User: A lone phenylalanine sits among the many acidic residues of this site, on an antitoxin SocA-like Panacea domain-containing protein from Arcobacteraceae. The binder is a nanobody, and numbering runs sequentially along each chain.

Target: MNIDMTKVANIILYMLHKQVKQLNDKKILIMLFLIDYNHLNFCGKKITKDKYKKSARYPEAVILSELFDIIANSEDLEEDDERIYLIQELFDYLDIEIKEKENFIELNFIKLPDEDFDESTFSKDEMKTIHKIVSLYKDFSSRNLANECFKIEEVRKTPKDEIII

Starting nanobody: QVQLVESGGGLVQAGGSLRLSCAASGFRFDVWRMEWYRQAPGKEREGVARINGDGHGTRYADSVKGRFTISRDNAKNTVYLQMNSLKPEDTAVYYCNVFLLLKGEGLTNYWGQGTQVTVSA

Predicted structure:
């Protein structure tokens, strides 16, 4: 199953460049759903190539949510687990700061020195979608972003644990 | 146990060259980015060079661009810093660093003990 981690990392770098407020793992995941959903409707293709599953709180990114959980929980990966290379690709662009909260762990993303988003990673249409969604939602809380997801009919109609997109 | 052991430091005249080595063990070396840092007396530790896990992406501090080259040999679990055209301001303790995810430790920086580089006028 393929996710485009270079595009994921560059979208995160773009969000950092645009000073998206309180850019944590939850906000990233929800923003990526909104970006992929909107691009799918615009051009018939997702940008990150992740899948999104119906859950109670917000559309759950299948691959990327799992990777963030591995990082947050310091999970042991078997020697032959290829998911380590997806995590490595993310860390080639970014650092992550782990913040322990009362009831959960939060990941905060930090740009590595001299790593800026590379616009040439994206087509013109992809960049248009990314810019639109980031501009629209940069100041939204994670809760407000989740609420925006549930305004989408495809999200409401999808049965629990099934793929939305 | 993560271990990073630097070597290759020493005293050298300005204009000279040194090659630092960092022997690594205790983690999947070919996965994680590696960095060199340095710390001069009375100054904060600063980044010098960075190389990604596959060896193709490198980054350098402005003060060393064109003079220093970071490389890695994944077969030997070793990262190198080739330092050419050395200047007195390069005098510092040089540290090898890895930022990695390790079970039970979490996402953590690991540091070597450092190797002294002294550049005389």
């Amino acid at each position: 199953m393929n996710i485009d981690m270079t595009k994921v990392a560059n979208i995160i770098l773009y969000m950092l460049h645009k000073q998206v407020k309180q850019l944590n793992d939850k906000k990233i995941l929800i923003m990526l759903f909104l970006i992929d959903y909107n691009h799918l409707n615009f051009c018939g293709k997702k940008i990150t190539k992740d899948k999104y599953k119906k859950s109670a709180r917000y559309p759950e990114a299948v691959i990327l949510s799992e990777l963030f959980d591995i990082i947050a929980n310091s999970e042991d990966l078997e020697e032959d687990d290829e998911r380590i290379y997806l995590i490595q690709e993310l860390f080639d662009y970014l650092d992550i700061e782990i913040k322990e909260k009362e009831n959960f762990i939060e990941l905060n993303f930090i740009k590595l020195p001299d790593e800026d988003f590379d616009e040439s990673t994206f087509s013109k249409d992809e960049m248009k979608t990314i810019h639109k969604i980031v501009s629209l939602y940069k100041d939204f809380s994670s809760r407000n972003l989740a609420n925006e997801c549930f305004k989408i009919e495809e999200v409401r109609k999808t049965p629990k644990d099934e793929i939305i997109i | 146990q993560v271990q990073l052991v630097e070597s290759g430091g020493g005293l050298v005249q300005a204009g000279g060259s040194l090659r630092l080595s960092c022997a690594a063990s205790g983690f999947r070396f070919d996965v994680w980015r590696m960095e060199w840092y340095r710390q001069a007396p009375g100054k904060e530790r600063e980044g010098v060079a960075r190389i990604n896990g596959d060896g193709h992406g490198t980054r350098y501090a402005d003060s060393v661009k064109g003079r220093f080259t970071i490389s890695r040999d994944n077969a030997k679990n070793t990262v190198y810093l080739q330092m050419n055209s050395l200047k007195p301001e390069d005098t510092a303790v040089y540290y090898c660093n890895v930022f990695l995810l390790l079970k039970g430790e979490g996402l953590t920086n690991y540091w070597g003990q450092g190797t002294q580089v002294t550049v005389s006028a």

How do they meet?

Model: That phenylalanine, target F91, lies on a helix and contacts binder R33, F99 and L107. The binder's CDR1 rests against target I84, Y85 and Q88, while CDR2 reaches D92 and the loop from L112 to E115. All structures and outcomes here come from computation, with no assay behind them. Each mutant is compared with the parent sequence, the best design up to that point.

User: What happens to binding when the binder carries N52H, in CDR2?

Model: Predicted binding improves greatly. The asparagine only packs against target D92. Histidine keeps that contact, hydrogen-bonds to the D92 backbone and E115, and touches Y93, while binder G53 gains a backbone hydrogen bond to D92. The ring probably succeeds by bridging the target's helix and loop. N52H enters the parent sequence.

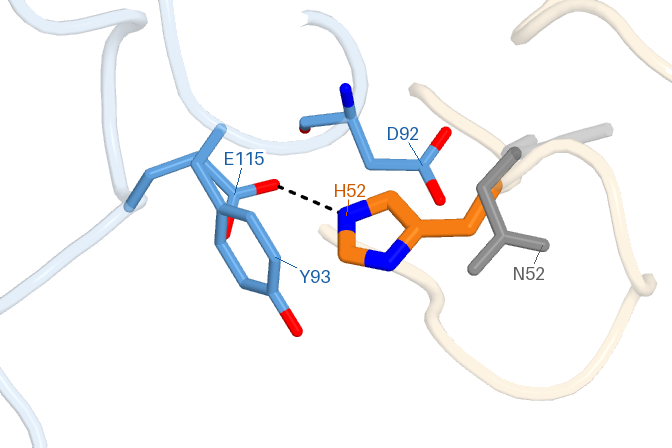
N52H beside target D92, Y93 and E115, with the old side chain gray, the new one orange and target residues blue. In every panel, a dashed line is a polar contact in that particular model; a bond that most other predictions lack is treated as absent in the text.

User: Does H52D weaken or strengthen binding?

Model: It weakens predicted binding sharply. Aspartate loses the histidine's hydrogen bonds and its contact with target Y93, and sets a negative charge beside target D92, where repulsion is likely. Binder R59 also stops packing on target D114. H52 stays.

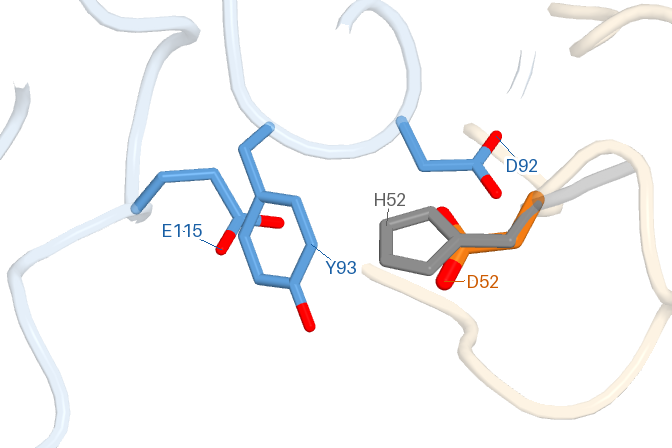
H52D with target D92, Y93 and E115.

User: Does L102E, in CDR3, help or hurt?

Model: Neither, in the predictions. The leucine has no consistent target contact, and glutamate only grazes target S74, so this side chain probably matters little. Binder L107 gains contact with target I71, while binder G104 loses a backbone hydrogen bond to target D76. The parent sequence keeps L102.

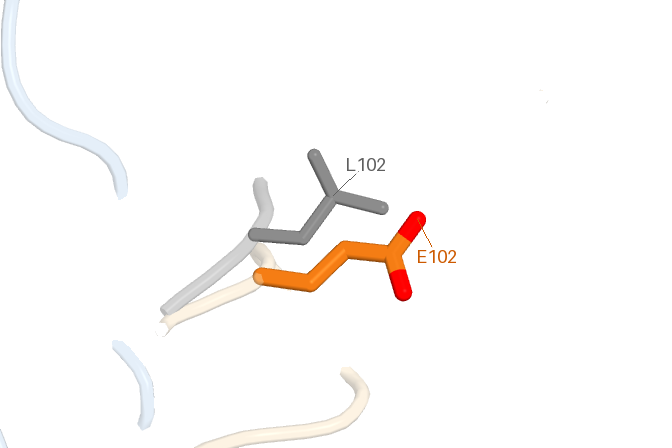
L102E, with no target residue near enough to draw.

User: What happens with H52A?

Model: Binding probably deteriorates a great deal. Alanine hardly reaches target D92 and gives up Y93 and E115, and a salt bridge from binder R33 to target D95 fails to compensate. Alanine brings no negative charge, so losing the ring's contacts appears costly in itself. H52 is retained.

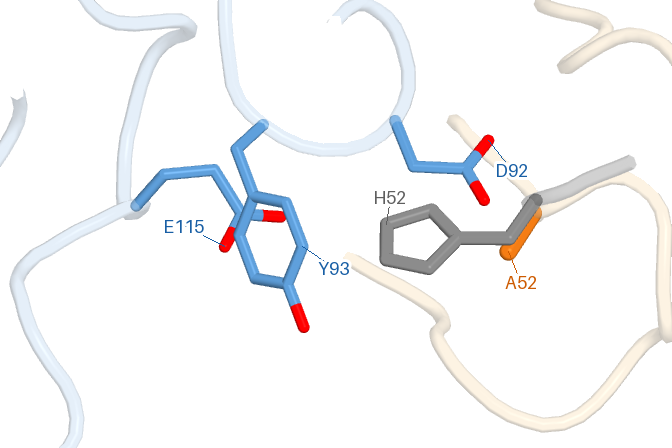
H52A with target D92, Y93 and E115.

User: Does G53E, next door in CDR2, weaken or strengthen binding?

Model: It is predicted to weaken it greatly. Glutamate packs against target Q88 and hydrogen-bonds to it, but the glycine's backbone bond to target D92 disappears, and the new carboxylate lies close to that aspartate. The lost bond and charge repulsion plausibly outweigh the gains. The mutation is dropped.

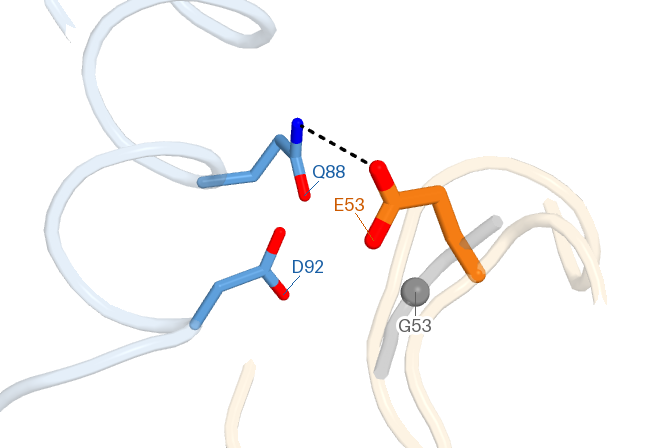
G53E with target Q88 and D92.

User: Does L101E, in CDR3, help or hurt?

Model: It hurts predicted binding. Leucine lightly touches target I70, S74 and I87, whereas glutamate brushes I70, S74 and E75. With such faint contacts the cause is uncertain, but a carboxylate seems ill suited to a patch of isoleucines bordered by an acid. L101 stays.

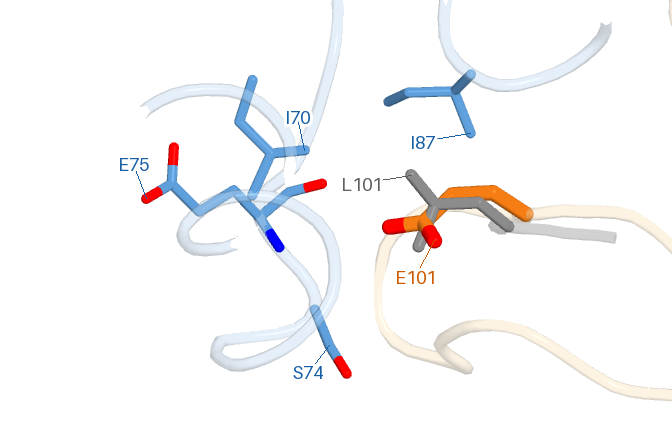
L101E with target I70, S74, E75 and I87.

User: What happens when CDR3 carries F99Y/G106Q?

Model: Binding probably deteriorates. Tyrosine keeps the phenylalanine's packing on target F91 and adds contact with D95 and a hydrogen bond to the I96 backbone. Position 106 goes from grazing target S74 to grazing target E100. These contacts do not explain the decline. Replacing a flexible glycine might strain the loop, but neither mutation is isolated, and neither is kept.

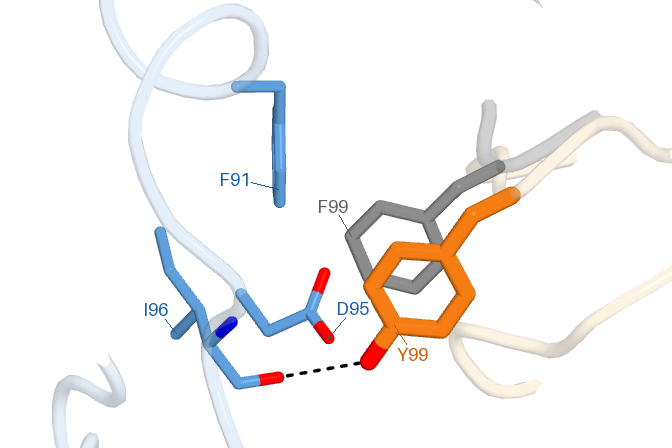
F99Y with target F91, D95 and I96.

User: Does L101G/K103V weaken or strengthen binding?

Model: The prediction is weaker binding. Glycine gives up the leucine's light contacts with target I70, S74 and I87 and only skims F91, while valine loses the lysine's packing on target D76. Either shortening could be responsible, despite gains elsewhere such as binder L102 meeting target I70. The parent sequence is unchanged.

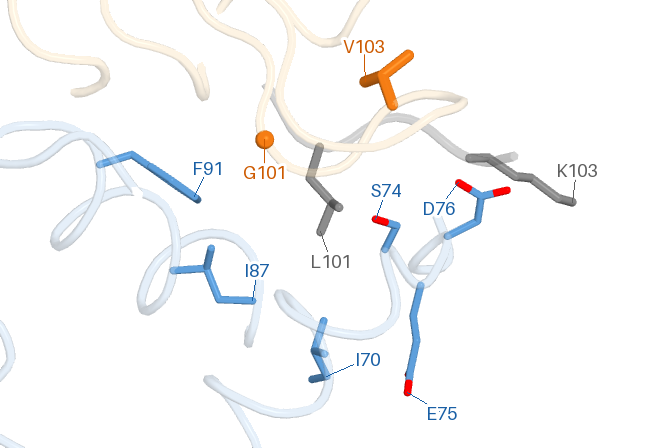
L101G/K103V with target I70, S74, D76, I87 and F91.

User: Does R50Y/G53D, in CDR2, help or hurt?

Model: It hurts predicted binding badly, and the mutant cannot be placed reliably on the target. In the parent sequence, R50 packs on target L112, hydrogen-bonds to the P113 backbone and forms a salt bridge with E115. Tyrosine removes that positive charge, while aspartate adds an acid where G53 bonds to target D92. Both could plausibly do harm, and both are discarded.

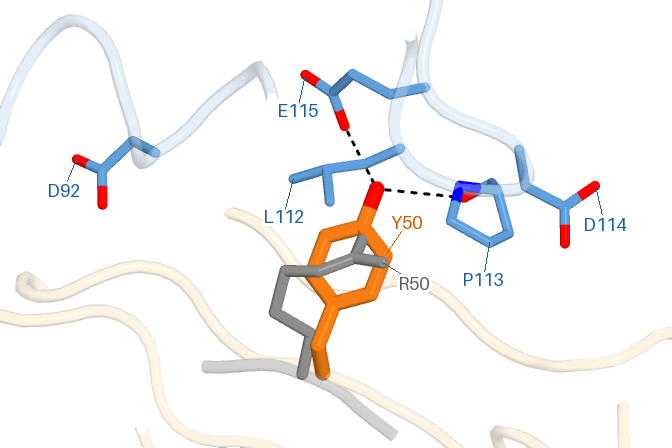
R50Y with target D92 and the loop from L112 to E115.

User: What happens when CDR3 carries F99R/T108Q?

Model: Binding probably improves. Arginine trades packing on target F91 for a salt bridge with D95 and a hydrogen bond to the I96 backbone. Binder W32 and R33 now pack on F91, and binder L101 on target I71, though contacts with target D76 and E79 go. Neither residue at binder position 108 holds a target contact, so the new charge pair is the likelier cause, but it is not isolated. Both mutations join the parent sequence.

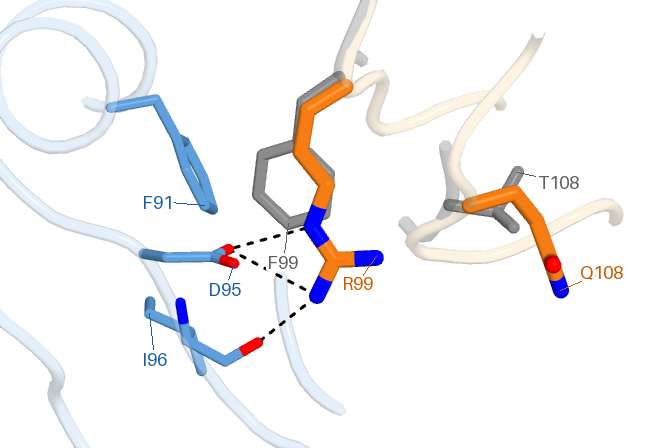
F99R/T108Q with target F91, D95 and I96.

User: Does G104S, in CDR3, weaken or strengthen binding?

Model: It weakens predicted binding. The glycine's backbone now hydrogen-bonds to target S74, and serine has no lasting contact. Binder R28, W32 and R33 also lose packing on target Y85, Q88 and F91, respectively. Glycine may permit a loop shape that serine disfavors, so that the whole binder shifts. G104 stays.

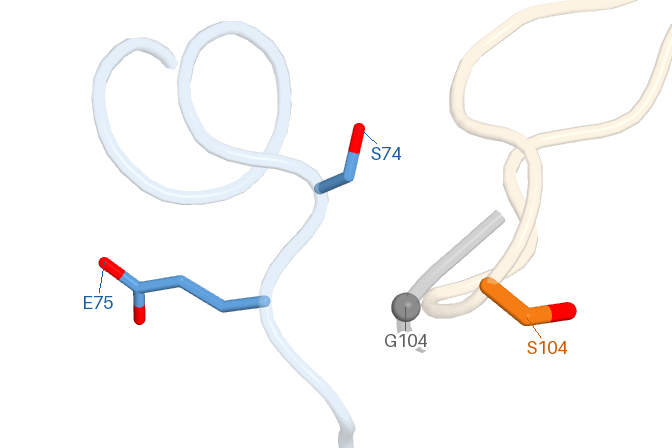
G104S with target S74 and E75.

User: Does L101M/G106A help or hurt?

Model: It is expected to hurt. Methionine keeps the leucine's packing on target I70 and I71 and exchanges I87 for S74. Alanine loses the glycine's backbone hydrogen bond to target S74, and packing on target Y85, Q88 and F91 recedes as it does with G104S. That resemblance points toward the glycine without clearing the methionine. Neither is carried forward.

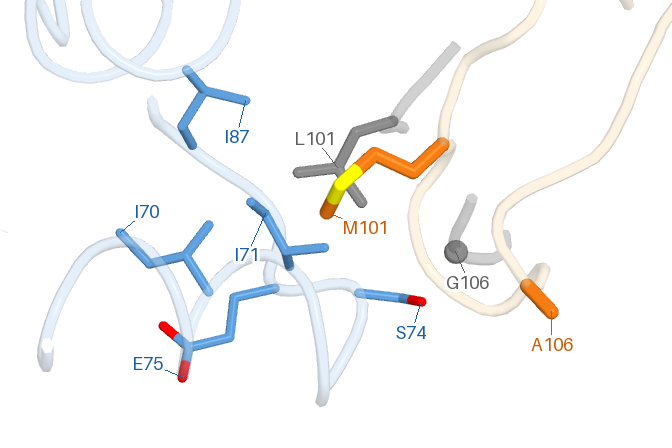
L101M/G106A with target I70, I71, S74 and I87.

User: What happens with L101F/K103Y?

Model: Binding probably deteriorates severely. Phenylalanine packs on target I70, I71, S74 and I84, leaving I87. Tyrosine packs on target L77, E79 and I84 but loses the lysine's hydrogen bonds to the E75 and L77 backbone. Binder L102, G104 and G106 all lose their backbone bonds to target S74. The rings together may push CDR3 out of position, and the parent sequence stands.

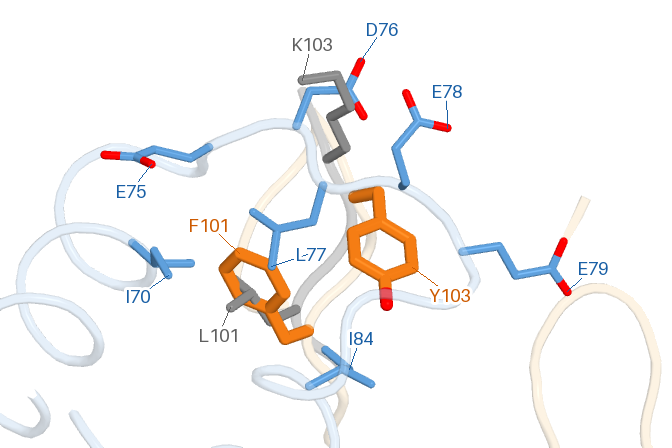
L101F/K103Y with target I70, E75, L77, E79 and I84.

User: Does R28I, in CDR1, weaken or strengthen binding?

Model: Neither; predicted binding is steady. Arginine hydrogen-bonds to the target's D81 backbone and to Y85, on which it also packs, while isoleucine merely brushes Y85. Those bonds may be worth little, or new packing of binder R50 on target E115 may offset them. R28 remains.

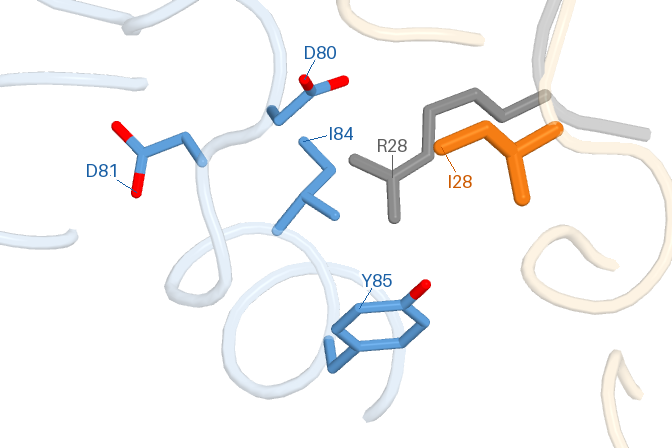
R28I with target D81, I84 and Y85.

User: Does L101I help or hurt?

Model: Neither, by prediction. Leucine packs on target I70, I71 and I87, and isoleucine only on I71. A similarly sized hydrophobic side chain seems sufficient, even with less contact. The parent sequence keeps leucine.

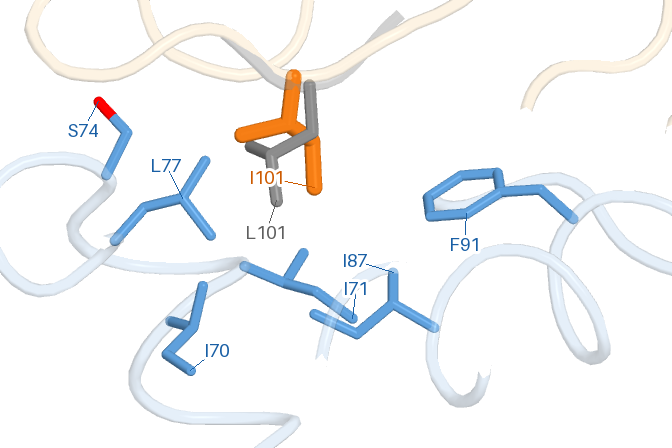
L101I with target I70, I71 and I87.

User: What happens with L102I?

Model: Binding probably stays level. Either residue hydrogen-bonds to target S74 through its backbone, which fits the earlier tolerance of glutamate here. Binder E105 gains a backbone bond to S74, and binder R28 loses packing on target Y85. The mutation is not adopted.

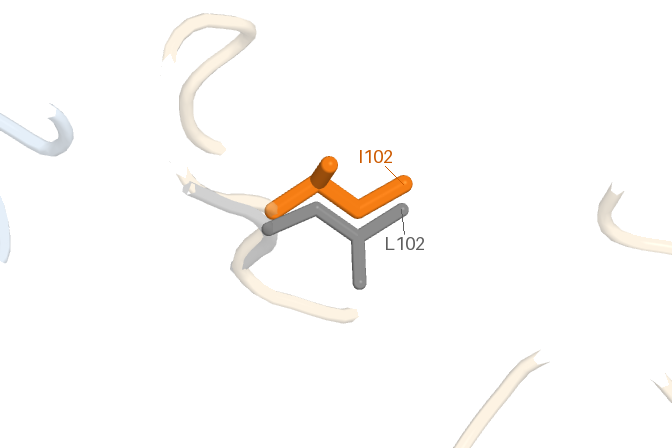
L102I, with no target residue within drawing range.

User: Does G53S, in CDR2, weaken or strengthen binding?

Model: It strengthens predicted binding. Serine preserves the backbone hydrogen bond to target D92, adds side-chain bonds to Q88 and D92, and packs on Q88. A small, neutral hydroxyl can donate to the aspartate that an acidic side chain would likely repel. CDR1 adjusts too: binder R28 pairs with target E82, and binder D30 takes over hydrogen bonding to target Y85. G53S joins the parent sequence.

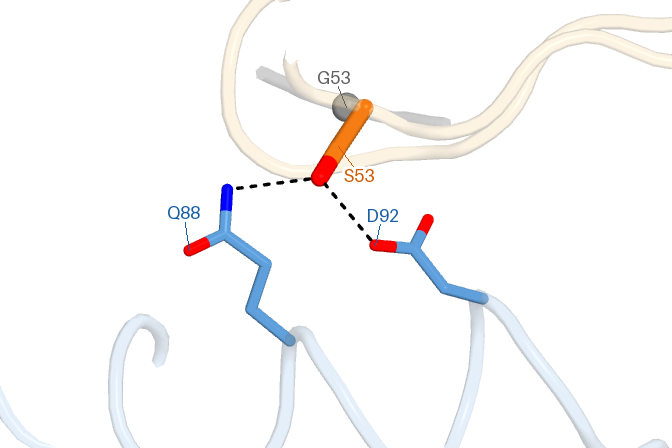
G53S with target Q88 and D92.

User: Does H52N/R99S help or hurt?

Model: It hurts greatly in the predictions. Asparagine retains only packing on target D92, losing the histidine's hydrogen bonds and its contacts with Y93 and E115. Serine abandons the arginine's hold on target D95 and I96, although binder R33 forms a salt bridge with D95. The first mutation reverses a large predicted gain, so the serine's share is unclear. Neither is kept.

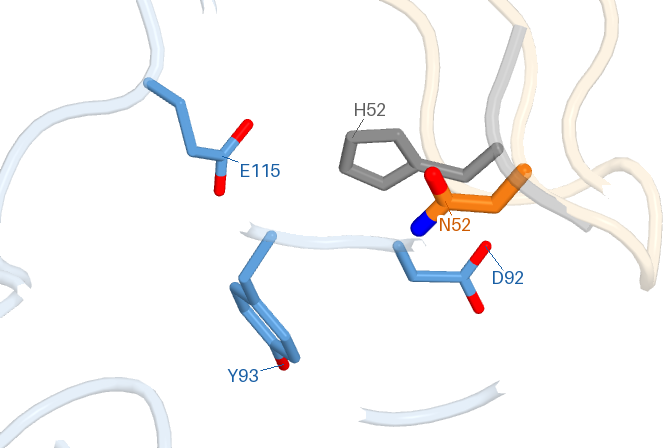
H52N with target D92, Y93 and E115.

User: Which design comes out best, and what does this target want?

Model: The best carries N52H/G53S/F99R/T108Q. It has a confidently modelled interface and is predicted to bind far better than the start.

Final nanobody: QVQLVESGGGLVQAGGSLRLSCAASGFRFDVWRMEWYRQAPGKEREGVARIHSDGHGTRYADSVKGRFTISRDNAKNTVYLQMNSLKPEDTAVYYCNVRLLLKGEGLQNYWGQGTQVTVSA

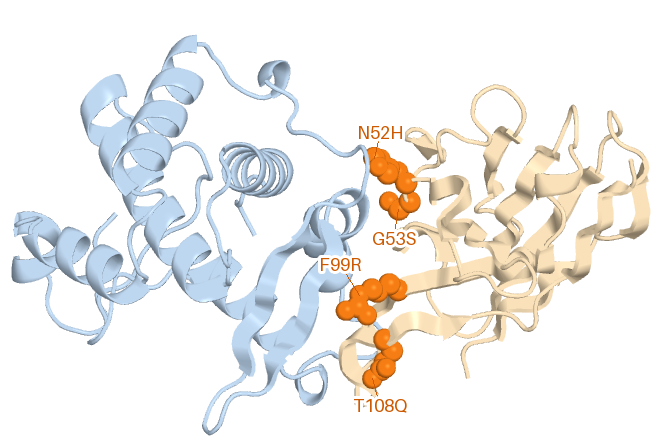
The final complex, with the target pale blue, the binder pale orange and the side chains that differ from the start as orange spheres.

The predictions favor hydrogen-bond donors and positive charge facing the target's acids. The clearest preferences are histidine at binder position 52, bridging target D92, Y93 and E115, and serine at 53, bonding to target Q88 and D92. Arginine at 99 appears to suit target D95, though it arrives together with Q108. Binder R50 and R59 hold target E115, while binder W32 and L107 cover target F91, but none of these is tested alone.

In CDR3, the predictions favor leucine or isoleucine at 101, against target I71, and glycine at 104 and probably 106, where the backbone bonds to target S74. Lysine at 103 reaches the target backbone at E75 and L77, and is replaced only in double mutants. Binder positions 28 and 102 tolerate the substitutions tried.

The changes to avoid, by these predictions, are acids at binder positions 52, 53 and 101, smaller side chains in place of H52, and aromatic rings at 101 and 103 together, whose extra packing comes with the loss of the loop's backbone hydrogen bonds.